Student: The target is a SpoVT-AbrB domain-containing protein from Bacillaceae: MWEKYKCKDFSKTGNVTLPNQWRKQFGLVPGRQAEICYDEEAIVIKKPEQNSTNNKRYISEKGAIHIPKEIRDISGIQPHQEFCLFVDEQDKCFILKVV

The starting binder is a nanobody: QVQLVESGGGLVQPGGSLRLSCAASGSDGPFKLMGWYRQAPGEQRESVASMNKRGYSFYADSVKGRFTISRDNAKNTVALQMNSLKPEDTAVYYCHAITLEGQKIFHYWGQGTQVTVSS

Computed backbone of the complex, before any changes:
């Protein structure tokens, strides 16, 4: 089950900061890559699976990750539009969704 | 093969309206994203409007409030209602669609339809 962490307006730069509380537990720390999975409902950010060919992005020193424009457009997450970040401790991932 | 066919372009006076339509074939399900790009002579192709499968839309700043995008997912169609047209809207308008195969993004383009706004 997803636990809601925070809702806010999406940034103009396409970056989202991952909540610090779970980064180490999920293996999503600065300098590592995160895998971005997506569809028309949500963006899922998780530790890359071995040999995955899915989109991967480096996590910045501030714990932020860039979400490419095409992924944002498909998922419906636009600048100044409110989205919510959810935490799934069981699956060890973050979820971004427009609510 | 995916094919996108545009219609509805033409010549219109400034302040007038046109409705563009695009029908897609060759895909079993609704596209993840459908939308419109345009290209004026000597310019680069630019995004005009798009809408994802759930109905969330994006508009270029230059067309906000004047253009409205809509989709019919059952028919795999997308339309662009263009109101208050200006000479600077003159361009070839291209239907655009995106599919996903797994997490891989595939882009599809129509052949384009000319829109001319002139007195």
């Amino acid at each position: 089950m997803w636990e809601k962490y925070k809702c806010k307006d999406f940034s103009k730069t396409g970056n989202v900061t991952l909540p610090n509380q779970w980064r180490k537990q999920f293996g999503l720390v600065p300098g590592r890559q995160a895998e971005i999975c997506y569809d028309e409902e949500a963006i899922v950010i998780k530790k890359p699976e071995q040999n995955s060919t899915n989109n991967k992005r480096y996590i910045s020193e501030k714990g932020a990750i860039h979400i490419p424009k095409e992924i944002r457009d498909i998922s419906g997450i636009q600048p100044h539009q409110e989205f919510c970040l959810f935490v799934d401790e069981q699956d060890k991932c973050f979820i971004l969704k427009v609510v | 093969q995916v094919q996108l066919v545009e219609s509805g372009g033409g010549l219109v006076q400034p302040g007038g309206s046109l409705r563009l339509s695009c029908a897609a074939s060759g895909s079993d399900g609704p596209f993840k994203l459908m939308g419109w790009y345009r290209q004026a002579p000597g310019e680069q192709r630019e995004s005009v409007a798009s809408m994802n499968k759930r109905g969330y839309s994006f508009y270029a700043d230059s067309v906000k409030g004047r253009f409205t995008i809509s989709r019919d997912n059952a028919k795999n169609t997308v339309a662009l209602q263009m109101n208050s047209l200006k000479p600077e809207d003159t361009a070839v308008y291209y239907c655009h669609a995106i599919t996903l195969e797994g997490q891989k993004i595939f882009h599809y383009w129509g052949q384009g339809t000319q829109v001319t706004v002139s007195s």

With each chain numbered sequentially, how does it sit?

Tutor: Structures and binding changes here all come from computation, not measurement. The binder's L33 packs against target D73, while K32, N52, I98 and L100 gather around I74 on the same helix. Binder Q103 lies along the strand at target C37 and Y38, and K53 and R54 form salt bridges with target E40 and E41.

Student: What does the first step, Y56Q with H107N, do?

Tutor: Predicted binding is about the same, so neither edit is kept. In CDR2, Y56 rests on target G76 and V98, whereas glutamine only grazes S75 and G76. In CDR3, N107 loses histidine's hydrogen bond to target E70. The pose shifts, and new contacts, including binder S50 bonding to target D73, may compensate.

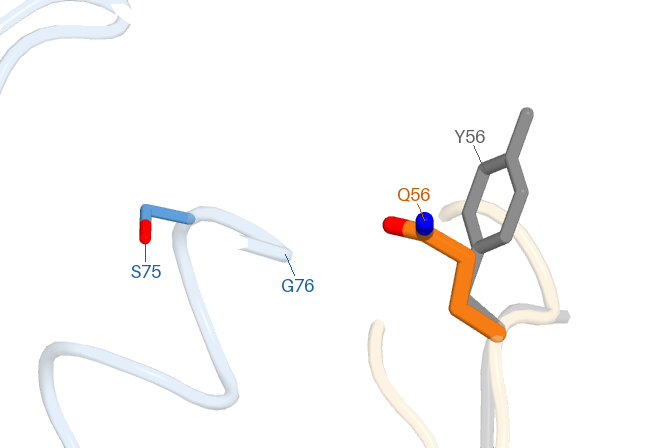
Y56Q near target S75 and G76, with the old binder overlaid on the new pose, the old side chain gray, the new one orange and target residues blue. Throughout, dashed lines are the polar contacts of just the one model drawn; only those that persist from model to model count as bonds in the text.

Student: What about L33I and Q103T?

Tutor: They are expected to hurt badly, and no reliable pose emerges. In the incumbent, CDR1's L33 touches target D73, and CDR3's Q103 hydrogen-bonds with target Y38. Threonine may be too short to reach that strand, though either edit could be responsible.

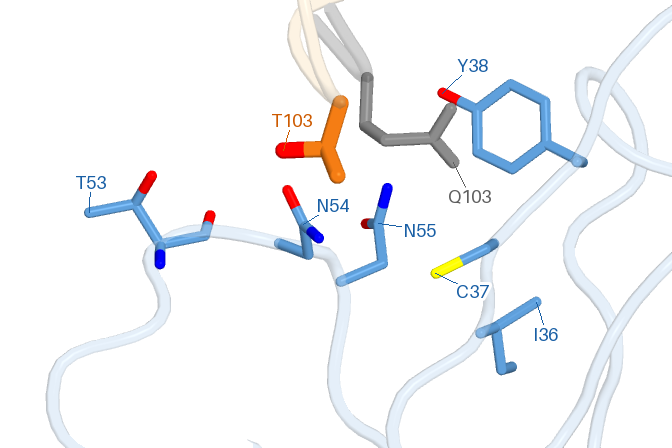
Q103T overlaid on the earlier pose, near target C37, Y38 and N54.

Student: And R54L with I105D?

Tutor: The predicted effect is strongly negative, with the placement left uncertain. Leucine cannot keep R54's salt bridge to target E41. Aspartate puts negative charge where I105 packs against target Y38 and E70, plausibly repelling the latter.

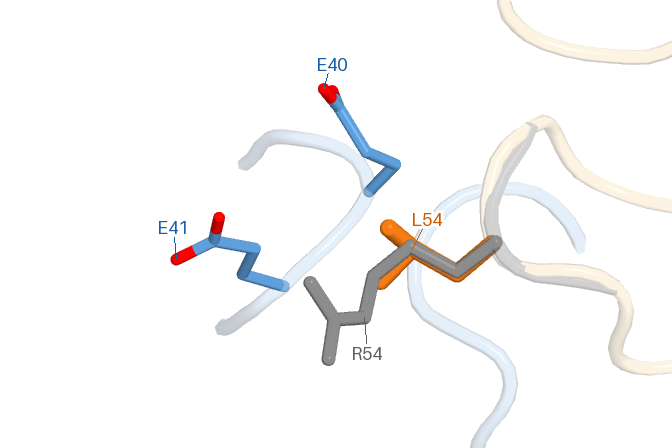
R54L overlaid on the earlier pose, beside target E40 and E41.

Student: How do L33M and F58L fare?

Tutor: They underperform severely in silico. Without a trustworthy pose, I can only suggest that the shape of L33 against target D73, or of CDR2's F58 ring against target Q78, matters beyond being hydrophobic.

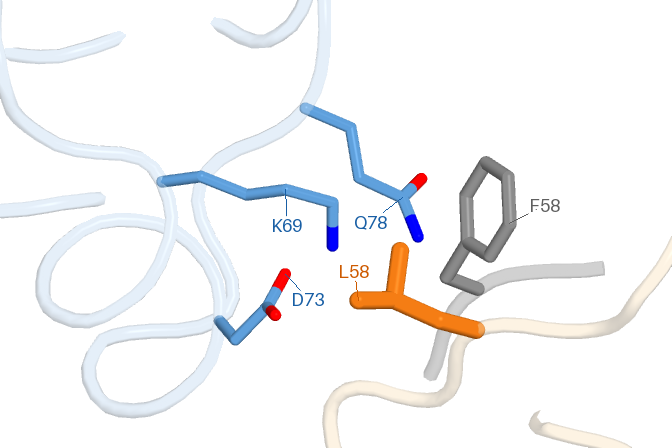
F58L with target K69, D73 and Q78.

Student: Suppose the edits are L33Y and L100I?

Tutor: Predicted binding is much weaker, and the docking is unresolved. Tyrosine may crowd target D73, while isoleucine branches closer to the backbone than L100 and may fit differently against target Y38 and I74.

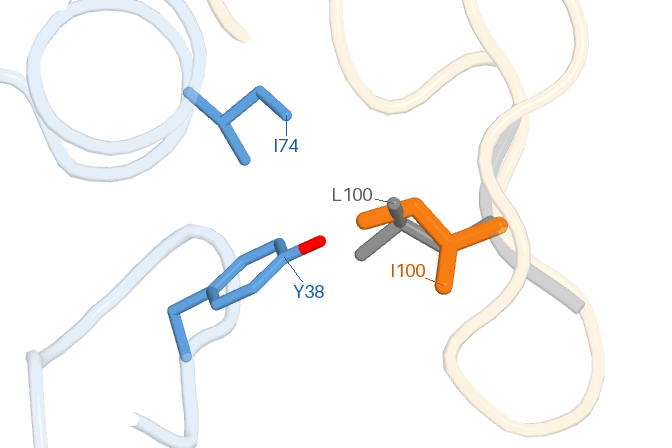
L100I overlaid on the earlier pose, near target Y38 and I74.

Student: What happens with N52Y and I105E?

Tutor: The pair is expected to hurt greatly and gives no dependable pose. N52 hydrogen-bonds to the backbone of target I74, where a bulky ring may not fit. Glutamate at 105 would bring another acid toward target E70.

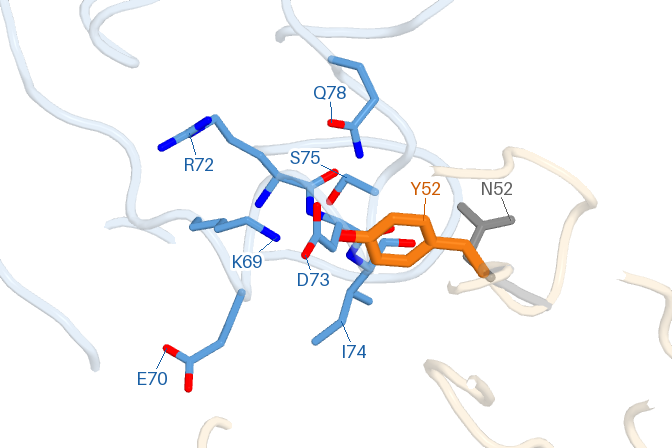
N52Y overlaid on the earlier pose, by target D73, I74 and S75.

Student: And L100I paired with H107Y?

Tutor: This underperforms in silico, again without a settled pose. Tyrosine could disrupt H107's bond to target E70. L100I appears in both losing pairs that disturb its packing site by target Y38 and I74, making it suspect, but it is never tested alone.

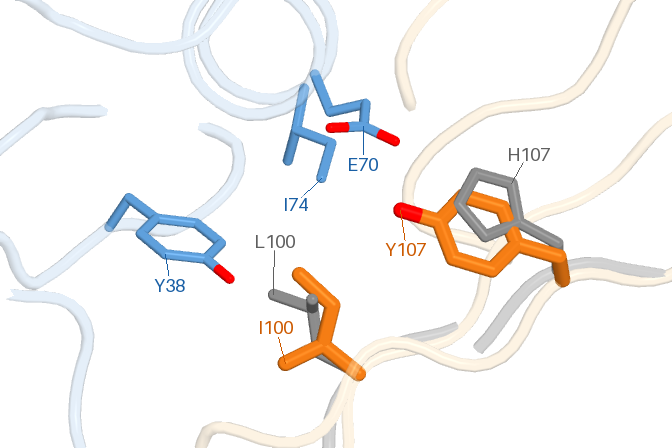
L100I and H107Y overlaid on the earlier pose, with target Y38, E70 and I74.

Student: What comes of Y56F and I98S?

Tutor: A large negative effect is predicted, and the binder finds no convincing position. Phenylalanine removes only the hydroxyl from the ring near target G76. Serine removes CDR3's hydrophobic cover from I98 over target I74, which seems the likelier cost.

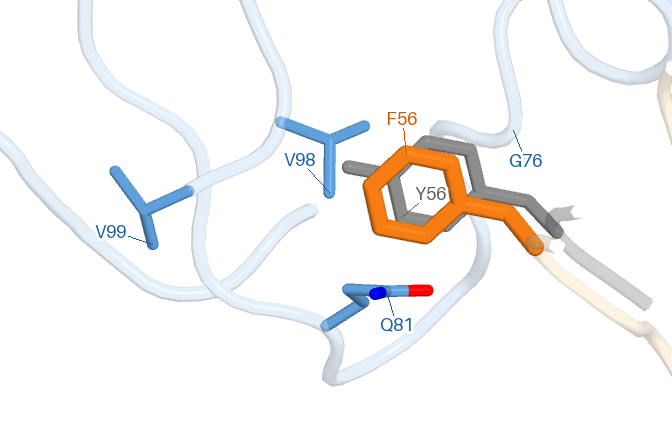
Y56F with target G76, Q81 and V98.

Student: How about K53N and I105K?

Tutor: Predicted binding is far weaker, with no firm pose. Asparagine gives up K53's salt bridge to target E40. Lysine might seem suited to target E70, yet both charges at 105 now appear in losing pairs, so lost nonpolar packing may matter more than charge.

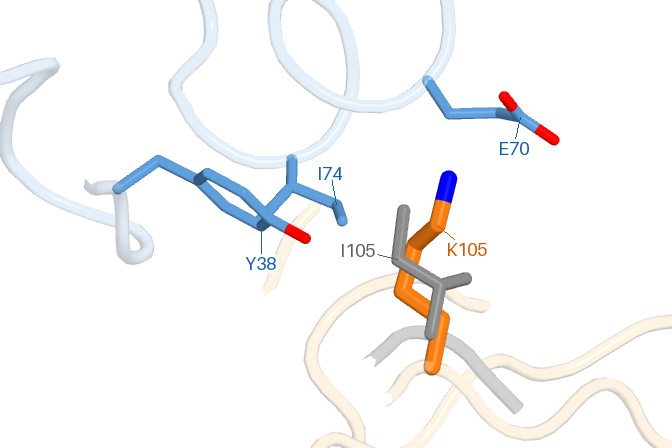
I105K overlaid on the earlier pose, near target Y38, E70 and I74.

Student: What do Y56Q and Q103R do together?

Tutor: They outperform the incumbent by a wide margin in silico, and both carry forward. R103 trades glutamine's bonds with target Y38 for a salt bridge to D39, packing on C37 and V44, and a backbone hydrogen bond to N54, despite the like charge of K46 nearby. The pose shifts, bringing binder L33 against target E70 and I74. Q56 again only brushes the target, so arginine's reach and charge are the likelier cause, though not isolated.

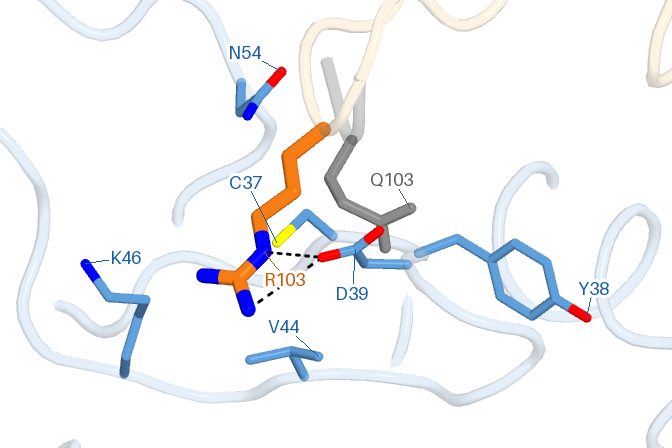
Q103R among target C37, D39, V44, K46 and N54, with the old binder overlaid on the new pose.

Student: From there, what about K32Q and S50T?

Tutor: These are expected to help, and they join the incumbent. Q32 packs on target I74 as lysine does, and T50 keeps serine's hydrogen bond to target D73. Framework S47 gains a hydrogen bond to target K69. The edited residues' own contacts don't explain the gain.

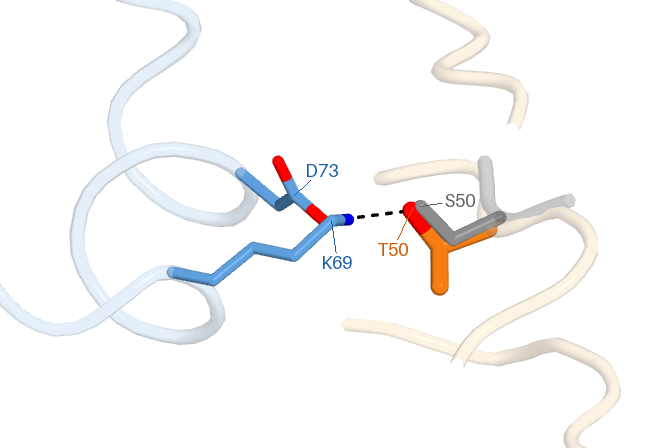
S50T with target K69 and D73.

Student: And Q32F with F58G?

Tutor: The predicted effect is sharply negative. F32 adds target Y38 to its contact with I74, but glycine loses all of F58's packing on target D73, G76 and Q78. Binder S47 and T50 also lose their bonds, suggesting that the ring supports this edge.

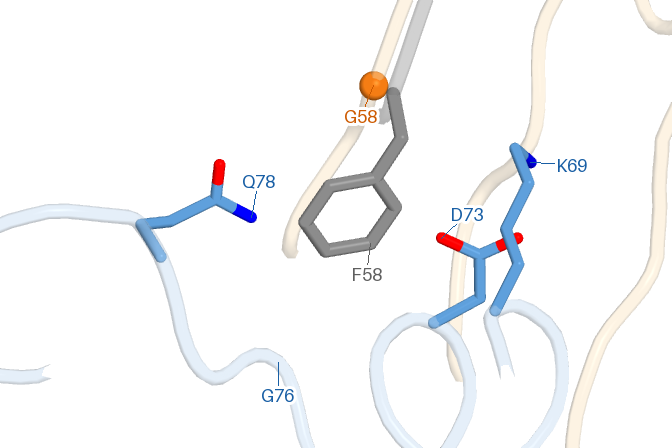
F58G with target K69, D73, G76 and Q78.

Student: What follows from I98D and L100W?

Tutor: Predicted binding becomes much weaker. W100 spreads beyond target Y38 to C37, N54, I71 and I74. However, D98 loses isoleucine's contact with target I74 and sits close to the like-charged E70. That mismatch may outweigh the extra packing, or tryptophan may itself fit poorly.

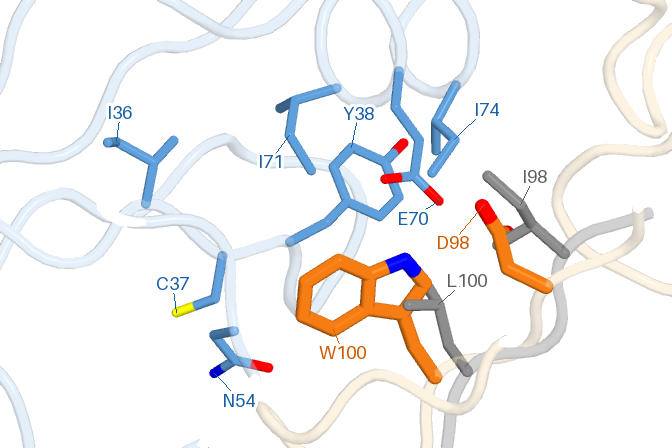
L100W and I98D with target Y38, N54, E70, I71 and I74.

Student: How do K53L and K104Q compare?

Tutor: They perform about level in silico, so the incumbent stays. In this pose, neither lysine nor leucine at binder position 53 holds a steady contact. K104 skims target T53 and N54, whereas Q104 hydrogen-bonds to T53, with no evident net benefit.

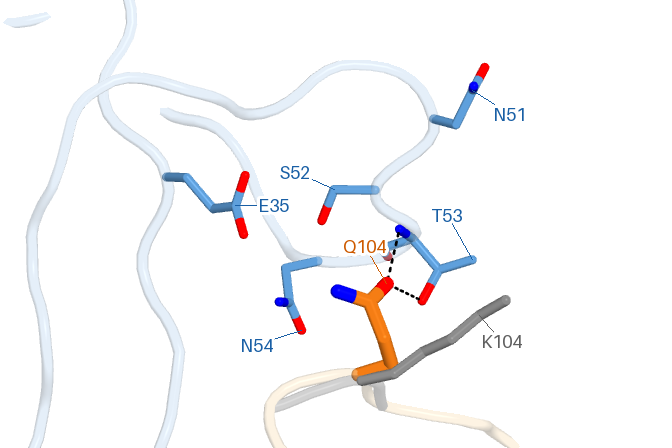
K104Q near target T53 and N54.

Student: What about F58Y and G102D?

Tutor: They are expected to hurt substantially. Y58 only grazes target K69 and Q78, losing phenylalanine's packing, and the bonds from binder S47 and T50 vanish again. D102 loses glycine's light touch on target Y38. The added hydroxyl may dislodge the ring, or losing glycine may strain CDR3.

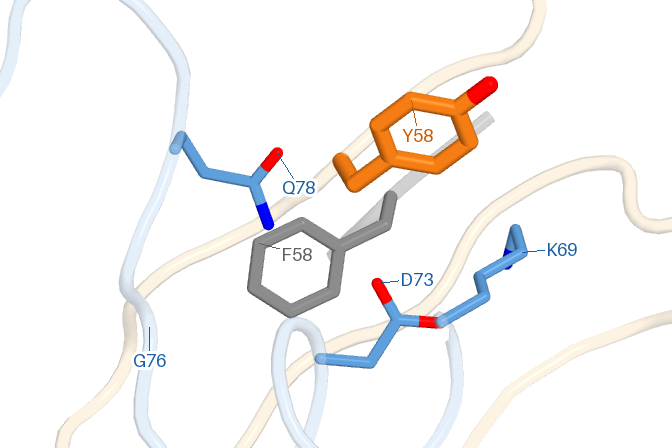
F58Y with target K69, D73, G76 and Q78.

Student: And R54L with L100Q?

Tutor: This variant underperforms heavily in silico. R54 now hydrogen-bonds to the backbone of target I74 and S75, and leucine loses those contacts. Q100 swaps packing on target Y38 for a bond to its backbone. Either change could loosen the interface.

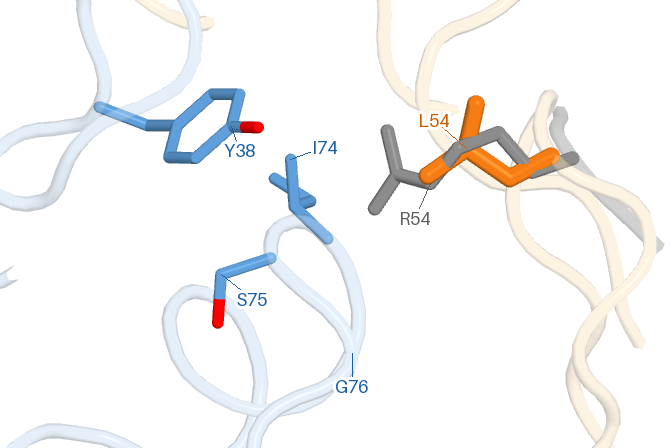
R54L with target I74, S75 and G76.

Student: Which design comes out best overall?

Tutor: The one carrying K32Q, S50T, Y56Q and Q103R, with a confidently modelled interface and far stronger predicted binding than the start: QVQLVESGGGLVQPGGSLRLSCAASGSDGPFQLMGWYRQAPGEQRESVATMNKRGQSFYADSVKGRFTISRDNAKNTVALQMNSLKPEDTAVYYCHAITLEGRKIFHYWGQGTQVTVSS

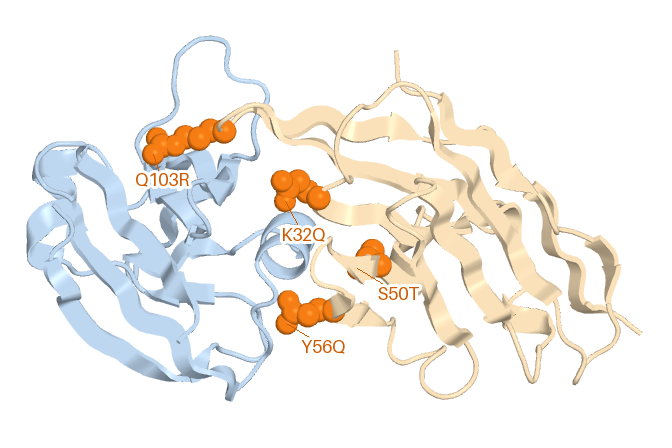
The final complex, with the target pale blue, the binder pale orange and side chains that differ from the start as orange spheres.

Student: So what does this target want from a binder?

Tutor: The predictions favor a long, positive side chain at binder position 103, reaching target D39, and hydrophobic L33, I98, L100 and I105 across the target's E70 to I74 helix and Y38. They favor phenylalanine at 58 against target D73, G76 and Q78, with hydrogen bonds from binder S47 to K69, T50 to D73, and N52 and R54 to the helix backbone. Binder positions 53, 56 and 104 look more tolerant. Since every edit comes paired, the cautions are inferences: avoid charge at 98 or 105, reshaping 33, 58 or 100, and leucine at 54.